# Replacements in a minibinder against a DUF6894 family protein

Target, a DUF6894 family protein from uncultured Sphingomonas sp. (possibly a single domain of it): MARFYFHLLERGPTFEDHDGIELIDLDAARQQAICSASAVIGAELESGELCVGCRVDITNIAGKTFATVPIKETVKIDAGLRD

Starting binder: QMLAFLEKFAKEGFKDIYEKLLEIYEKVKSGKISSKEEMKKVFKTIKSIFKQLFEKLKKEGKDEKEAREEVRSKRRFFMFQVALLINQ

Predicted complex (target, then binder):
Amino acid sequence: MARFYFHLLERGPTFEDHDGIELIDLDAARQQAICSASAVIGAELESGELCVGCRVDITNIAGKTFATVPIKETVKIDAGLRD
Amino acid sequence: QMLAFLEKFAKEGFKDIYEKLLEIYEKVKSGKISSKEEMKKVFKTIKSIFKQLFEKLKKEGKDEKEAREEVRSKRRFFMFQVALLINQ
Repeated sequence: MARFYFHLLERGPTFEDHDGIELIDLDAARQQAICSASAVIGAELESGELCVGCRVDITNIAGKTFATVPIKETVKIDAGLRD
Repeated sequence: QMLAFLEKFAKEGFKDIYEKLLEIYEKVKSGKISSKEEMKKVFKTIKSIFKQLFEKLKKEGKDEKEAREEVRSKRRFFMFQVALLINQ
């Protein structure tokens, strides 16, 4: 178990997570970031918006970055092959 | 801290925005809002609240492009924090 912190980074301000979440390992933390970012992307896409430059940095309390999850990678894009 | 983020709205003269967002945050943190369907409904409410903030900023004379970018960034952060709480 470890406490992971999920910071949302954009072109402008950085929004820090000061609470964190207790999770079993880094794989669980990556999944949490993906699930939560996907929910926000879905809501923004309903309004025709997408932050392609946004990412989530996963850190410990000391600020050491274990992983970076670009928000655009939280969705799977199916080409669909519509000519 | 989330409370510090929310309190800035009251300090900037947007007490109604602060109160509405705080109510949502407390319901989510306490588990009263915990399902994916409830999250979708609350996201619609959050969008409406931030649209009200956008209109207030425009009435105060803030540049429309700057107001839109500020609102989008803060809305996205708040939604992300809500999602983190619900998905944990």

All structures and binding effects reported here were computed predictions, not measurements.

## Y25W+R75M

Binder Y25 grazed target D19, and binder R75 formed salt bridges with target E44 and E49. This variant was predicted to engage the target far less strongly than the incumbent, the starting design. No reliable binding mode emerged. Losing the charge pairing was a plausible cause, although the bulkier tryptophan could have contributed.

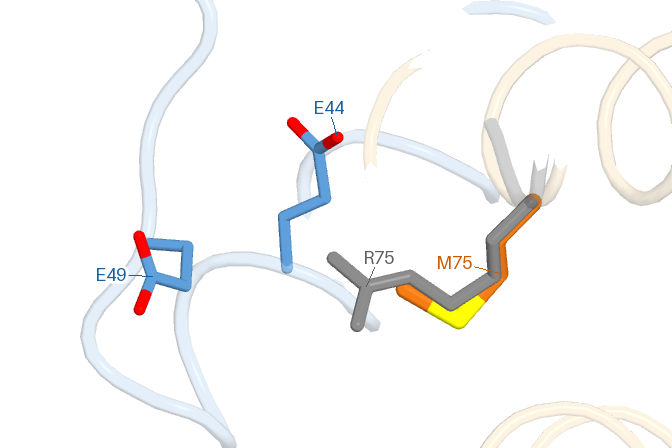
R75M near target E44 and E49, with the old side chain gray, the new one orange and target residues blue. Here and below, any dashes link polar atoms that lie close in one sampled model; the text goes by what most predictions agree on, which may be fewer bonds.

## K47A+R75M

Binder K47 lay against target A43, hydrogen-bonded to its backbone and to target S47, and paired with target E46. R75 again lost its salt-bridging group. Of the two designs, the incumbent was the better predicted binder by far. The variant could not be placed with confidence, perhaps because both replacements removed positive charge facing an acidic surface.

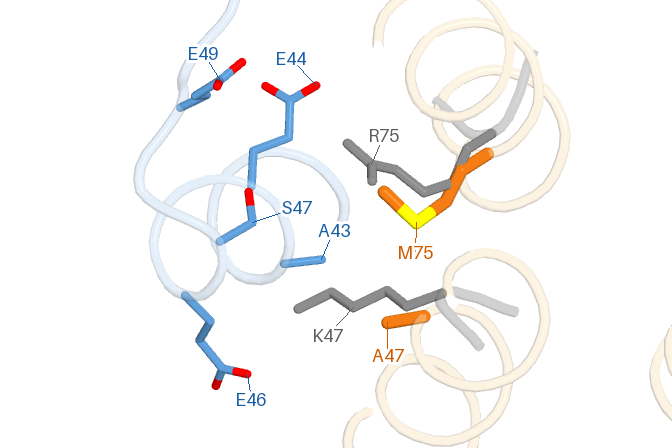
K47A and R75M with target A43, E44, E46, S47 and E49.

## N87L

Binder N87 hydrogen-bonded to target S36. Computed against the incumbent, the outcome was essentially flat for binding, and N87 stayed. Leucine only brushed target Q32, C35, S36 and A39, and backbone hydrogen bonds from binder A83 to target S36 and binder L84 to target Q32 disappeared. The asparagine's hydrogen bond therefore seemed dispensable.

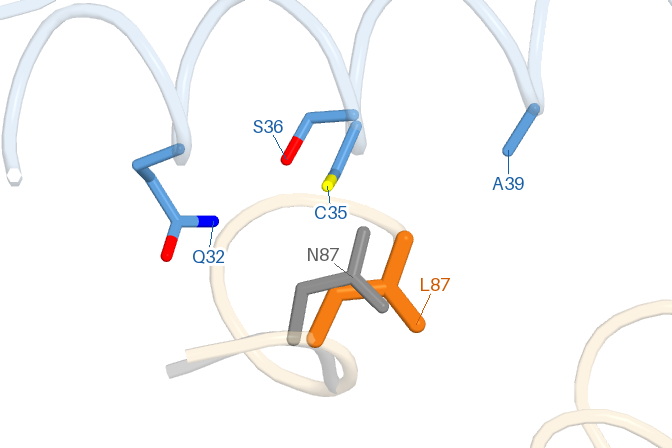
N87L with target Q32, C35, S36 and A39.

## S73Y+Q81L

Binder S73 hydrogen-bonded to target E10 and rested on F15, while binder Q81 lightly touched target F6 and D17. The variant engaged the target less strongly than the incumbent in the prediction. Y73 lay against target E10, P13 and F15 without the hydrogen bond, and L81 made no lasting contact. Binder R72 also lost target E49, and binder K74 lost F15, suggesting that the larger ring may have displaced this stretch of helix.

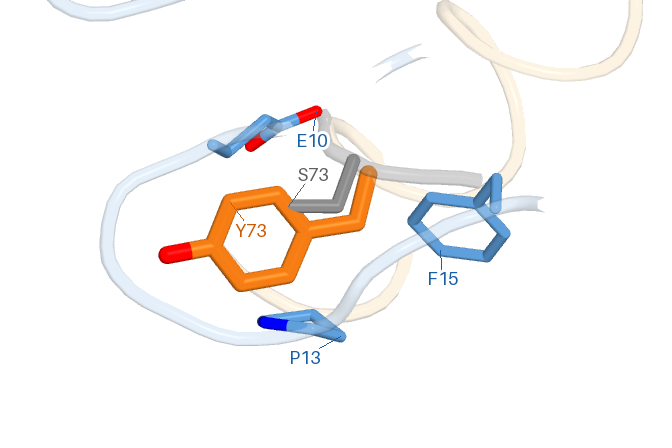
S73Y with target E10, P13 and F15.

## F43Y+A83I

Binder F43 covered target A39, V40 and A43, and binder A83 sat against target S36 with a backbone hydrogen bond. The incumbent was much the better modelled binder of the two, and the variant had no dependable placement. A hydroxyl on a nonpolar patch or a branched side chain in a tight space could each have been responsible.

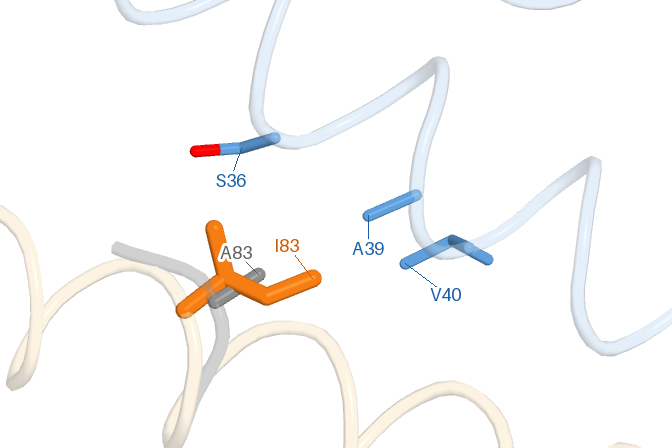
A83I with target S36, A39 and V40.

## R75H+R76L

Binder R75 paired with target E44 and E49. Its neighbor R76 contacted target L8, C51 and C54 and formed salt bridges with E10 and E44. The computed outcome was strongly negative for binding relative to the incumbent. No credible complex was obtained, probably because neither leucine nor a mostly neutral histidine could complement the glutamates.

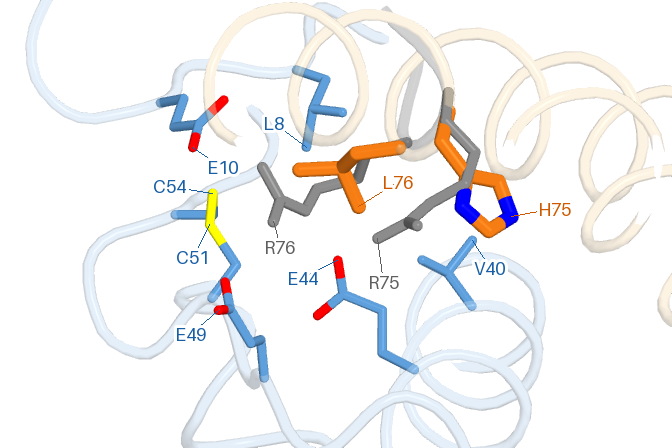
R76L and R75H with target L8, E10, E44, E49, C51 and C54.

## R76S

Here only binder R76 was replaced, the side chain spanning target E10 and E44. The variant was predicted to bind far less strongly than the incumbent, and its position on the target was uncertain. Serine presumably lacked both the charge for the glutamates and the length to reach target L8 and the cysteines.

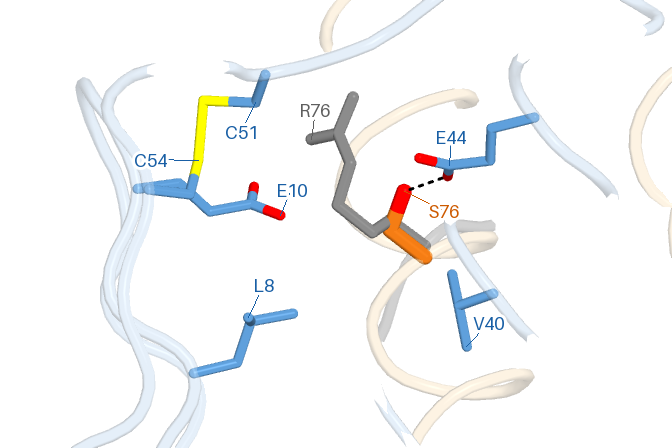
R76S with target L8, E10, E44, C51 and C54.

## R75H

Binder R75, the partner of target E44 and E49, was replaced alone. Of the two designs, the prediction heavily favored the incumbent. Again no reliable binding mode emerged. This replacement was thus sufficient for a large loss, consistent with a need for a long, positively charged side chain that neither histidine nor methionine supplied.

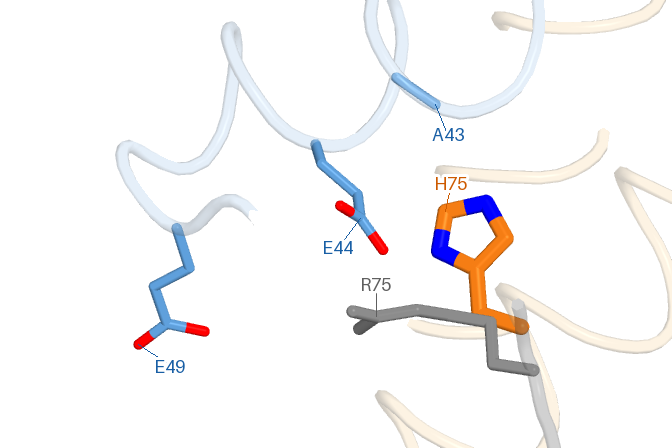
R75H with target A43, E44 and E49.

## L57K+F77W

Binder L57 had no persistent target contact, and binder F77 rested on target F15. The computed outcome was positive for binding, and the variant became the incumbent. W77 kept F15 and extended to target L8, E16 and D17, while K57 remained off the interface. The broader indole ring was the likelier cause, although the replacements were not separated.

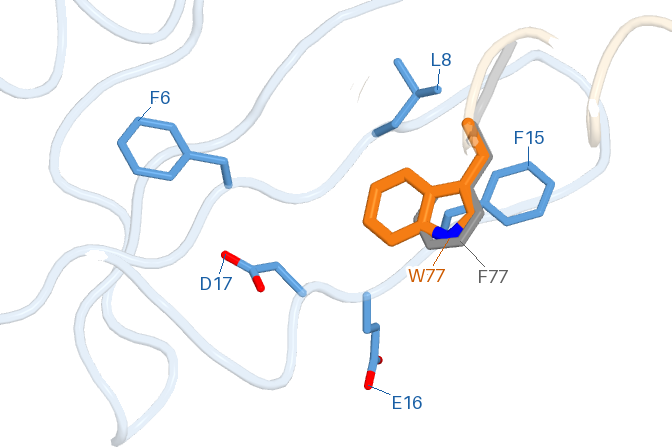
F77W with target F6, L8, F15, E16 and D17.

## K11D+F80L

Binder K11 made no lasting target contact, whereas binder F80 lay among target F6, S36, A37, V40 and V56. The variant was predicted to engage the target more strongly than the incumbent, and both replacements were carried forward. L80 retained S36 and V40 and gained L8 but gave up the rest; D11 stayed clear of the target. Leucine may have fitted more comfortably, but the contacts did not explain the gain.

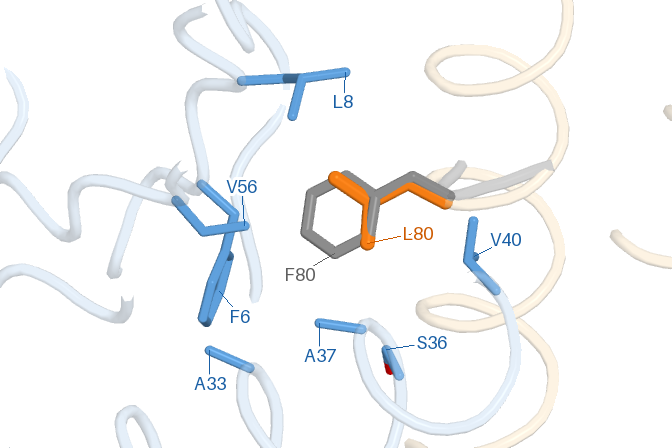
F80L with target F6, L8, S36, A37, V40 and V56.

## Q1S

Binder Q1, at the N-terminus, grazed target H18 and D19. Of the two designs, the variant was the better predicted binder, and it became the incumbent. Serine touched the same residues just as lightly, so its contacts offered no explanation.

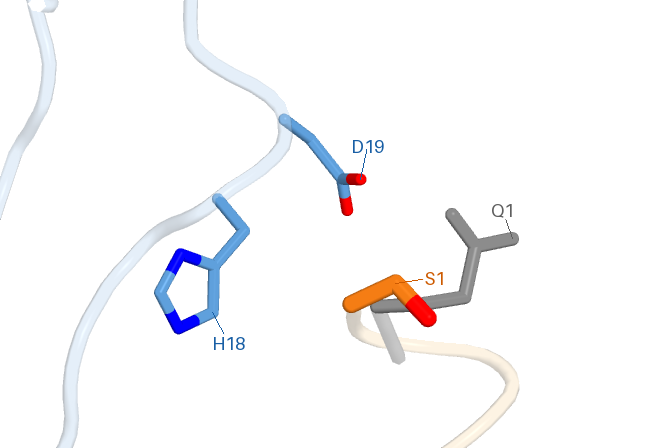
Q1S with target H18 and D19.

## K74Y+W77L

Binder K74 leaned on target F15, and binder W77 covered target L8, F15, E16 and D17. Computed against the incumbent, the outcome was strongly negative for binding. Y74 made no stable contact, and L77 reached only L8 and F15. Binder S73 also lost F15, and binder L84 lost a backbone hydrogen bond to target S36. Thinner coverage of the F15 loop probably mattered, whichever replacement dominated.

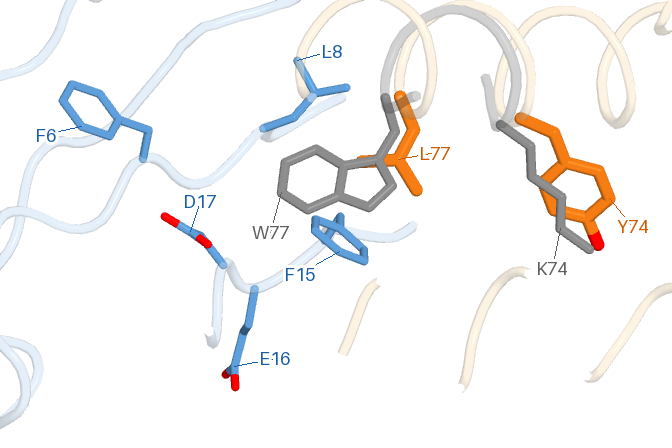
W77L and K74Y with target L8, F15, E16 and D17.

## Y25T+S73L

Binder Y25 brushed target D19, and binder S73 contacted target F15 and hydrogen-bonded to E10. The modelled variant engaged the target far less strongly than the incumbent. T25 lost contact, and L73 lay against target E10, P13 and F15 without hydrogen bonding. As with Y73, the salt bridge from binder R72 to target E49 broke, hinting that bulk here disturbed the helix.

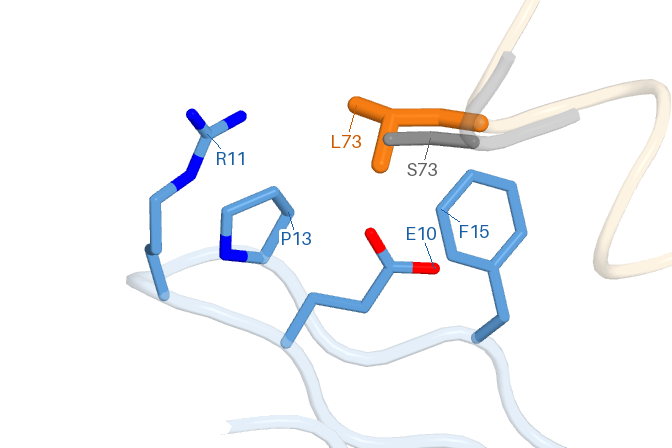
S73L with target E10, P13 and F15.

## R76V

Binder R76 still paired with target E10 and E44 and contacted L8, C51 and C54. The incumbent was the better computed binder by a wide margin. Valine touched only L8 and E44, and binder K47 lost contacts with target A43, E46 and S47. New contacts from binder F5 to target F15 and binder R75 to target E44 did not compensate. Nonpolar packing apparently could not substitute for arginine's reach and charge.

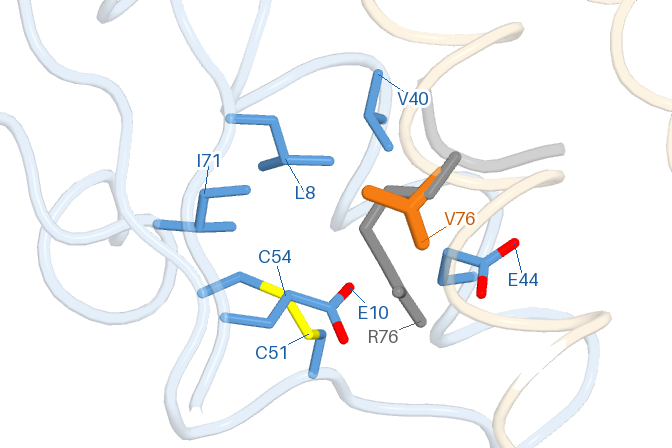
R76V with target L8, E10, E44, C51 and C54.

## F5L+R72Y

Binder F5 grazed target F15, and binder R72 lay against target E49 in a salt bridge. The computed outcome was negative for binding relative to the incumbent. L5 lost contact, Y72 touched E49 without charge pairing, and binder L84 lost its backbone hydrogen bond to target S36. The missing salt bridge was a likely but unisolated cause.

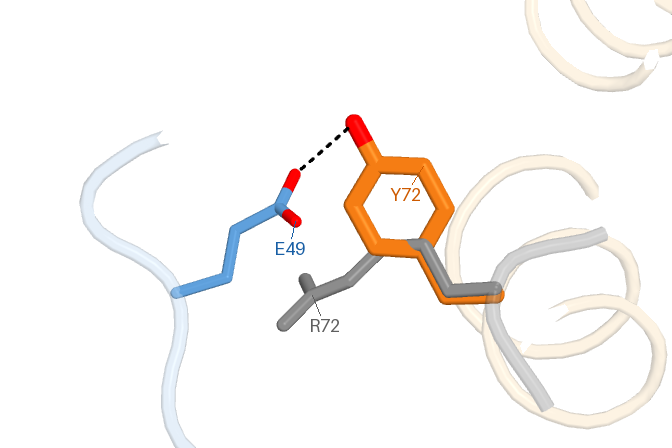
R72Y with target E49.

## S73A+M79F

Binder S73 hydrogen-bonded to target E10 beside F15, and binder M79 rested on target V40. The variant was predicted to bind less strongly than the incumbent. A73 kept only F15, while F79 spread across target V40, A43 and E44. Binder R76 and L80 gained packing, but binder F43 lost target V40 and binder K47 lost target S47. Either the missing hydroxyl or crowding by F79 could have accounted for the decline.

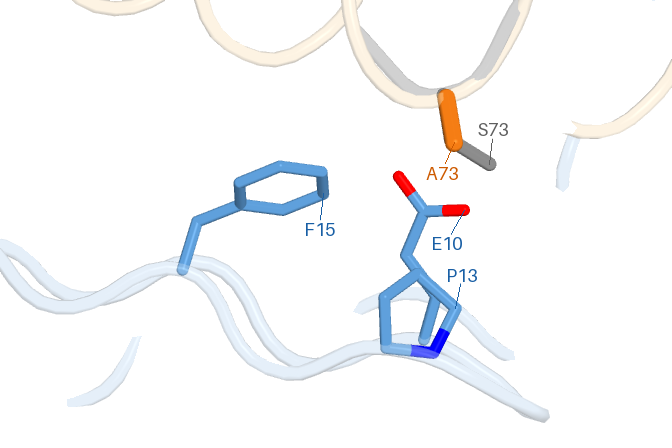
S73A with target E10, P13 and F15.

## S1E+R72Y

Binder S1 lightly touched target H18 and D19, and binder R72 paired with target E49. Of the two designs, the incumbent was by far the better predicted binder. E1 placed negative charge near D19, and Y72 again touched E49 without a salt bridge. The loss exceeded that of F5L+R72Y, suggesting an added cost from repulsion.

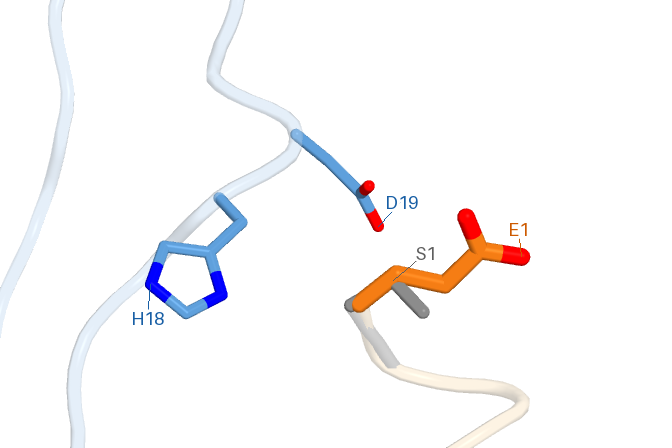
S1E with target H18 and D19.

## Overall best design

The best design carried Q1S+K11D+L57K+F77W+F80L. Its interface was modelled with confidence, and its predicted binding was far better than that of the starting design.

Final sequence: SMLAFLEKFADEGFKDIYEKLLEIYEKVKSGKISSKEEMKKVFKTIKSIFKQLFEKKKKEGKDEKEAREEVRSKRRWFMLQVALLINQ

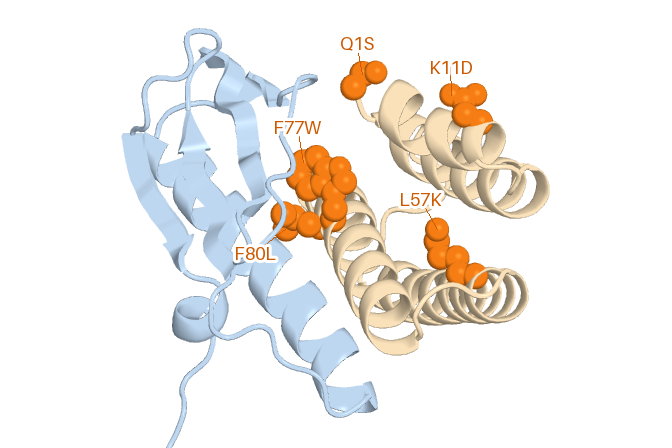
The final complex, with the target pale blue, the binder pale orange and side chains differing from the start as orange spheres.

## What the predictions favored

The binder's fourth helix carried most of the interface. The clearest preference was for arginine at binder positions 75 and 76, facing target E10, E44 and E49. Binder R72 and K47 added salt bridges to target E49 and E46, and variants lacking either fared worse, though always alongside another replacement.

With the same caveat, the predictions favored tryptophan at binder position 77 over the target's F15 loop, leucine at 80 against target L8 and V40, and a small hydrogen-bonding serine at 73 beside target E10. Binder F43, M79, A83 and L84 supplied nonpolar packing along the target helix, and no variant that enlarged any of the first three improved. Position 87 tolerated leucine, and position 1 did best with serine.

The predictions argued chiefly against removing positive charge opposite the target's glutamates, and more tentatively against bulk at binder position 73, a smaller side chain at 77, or an acidic residue near target D19.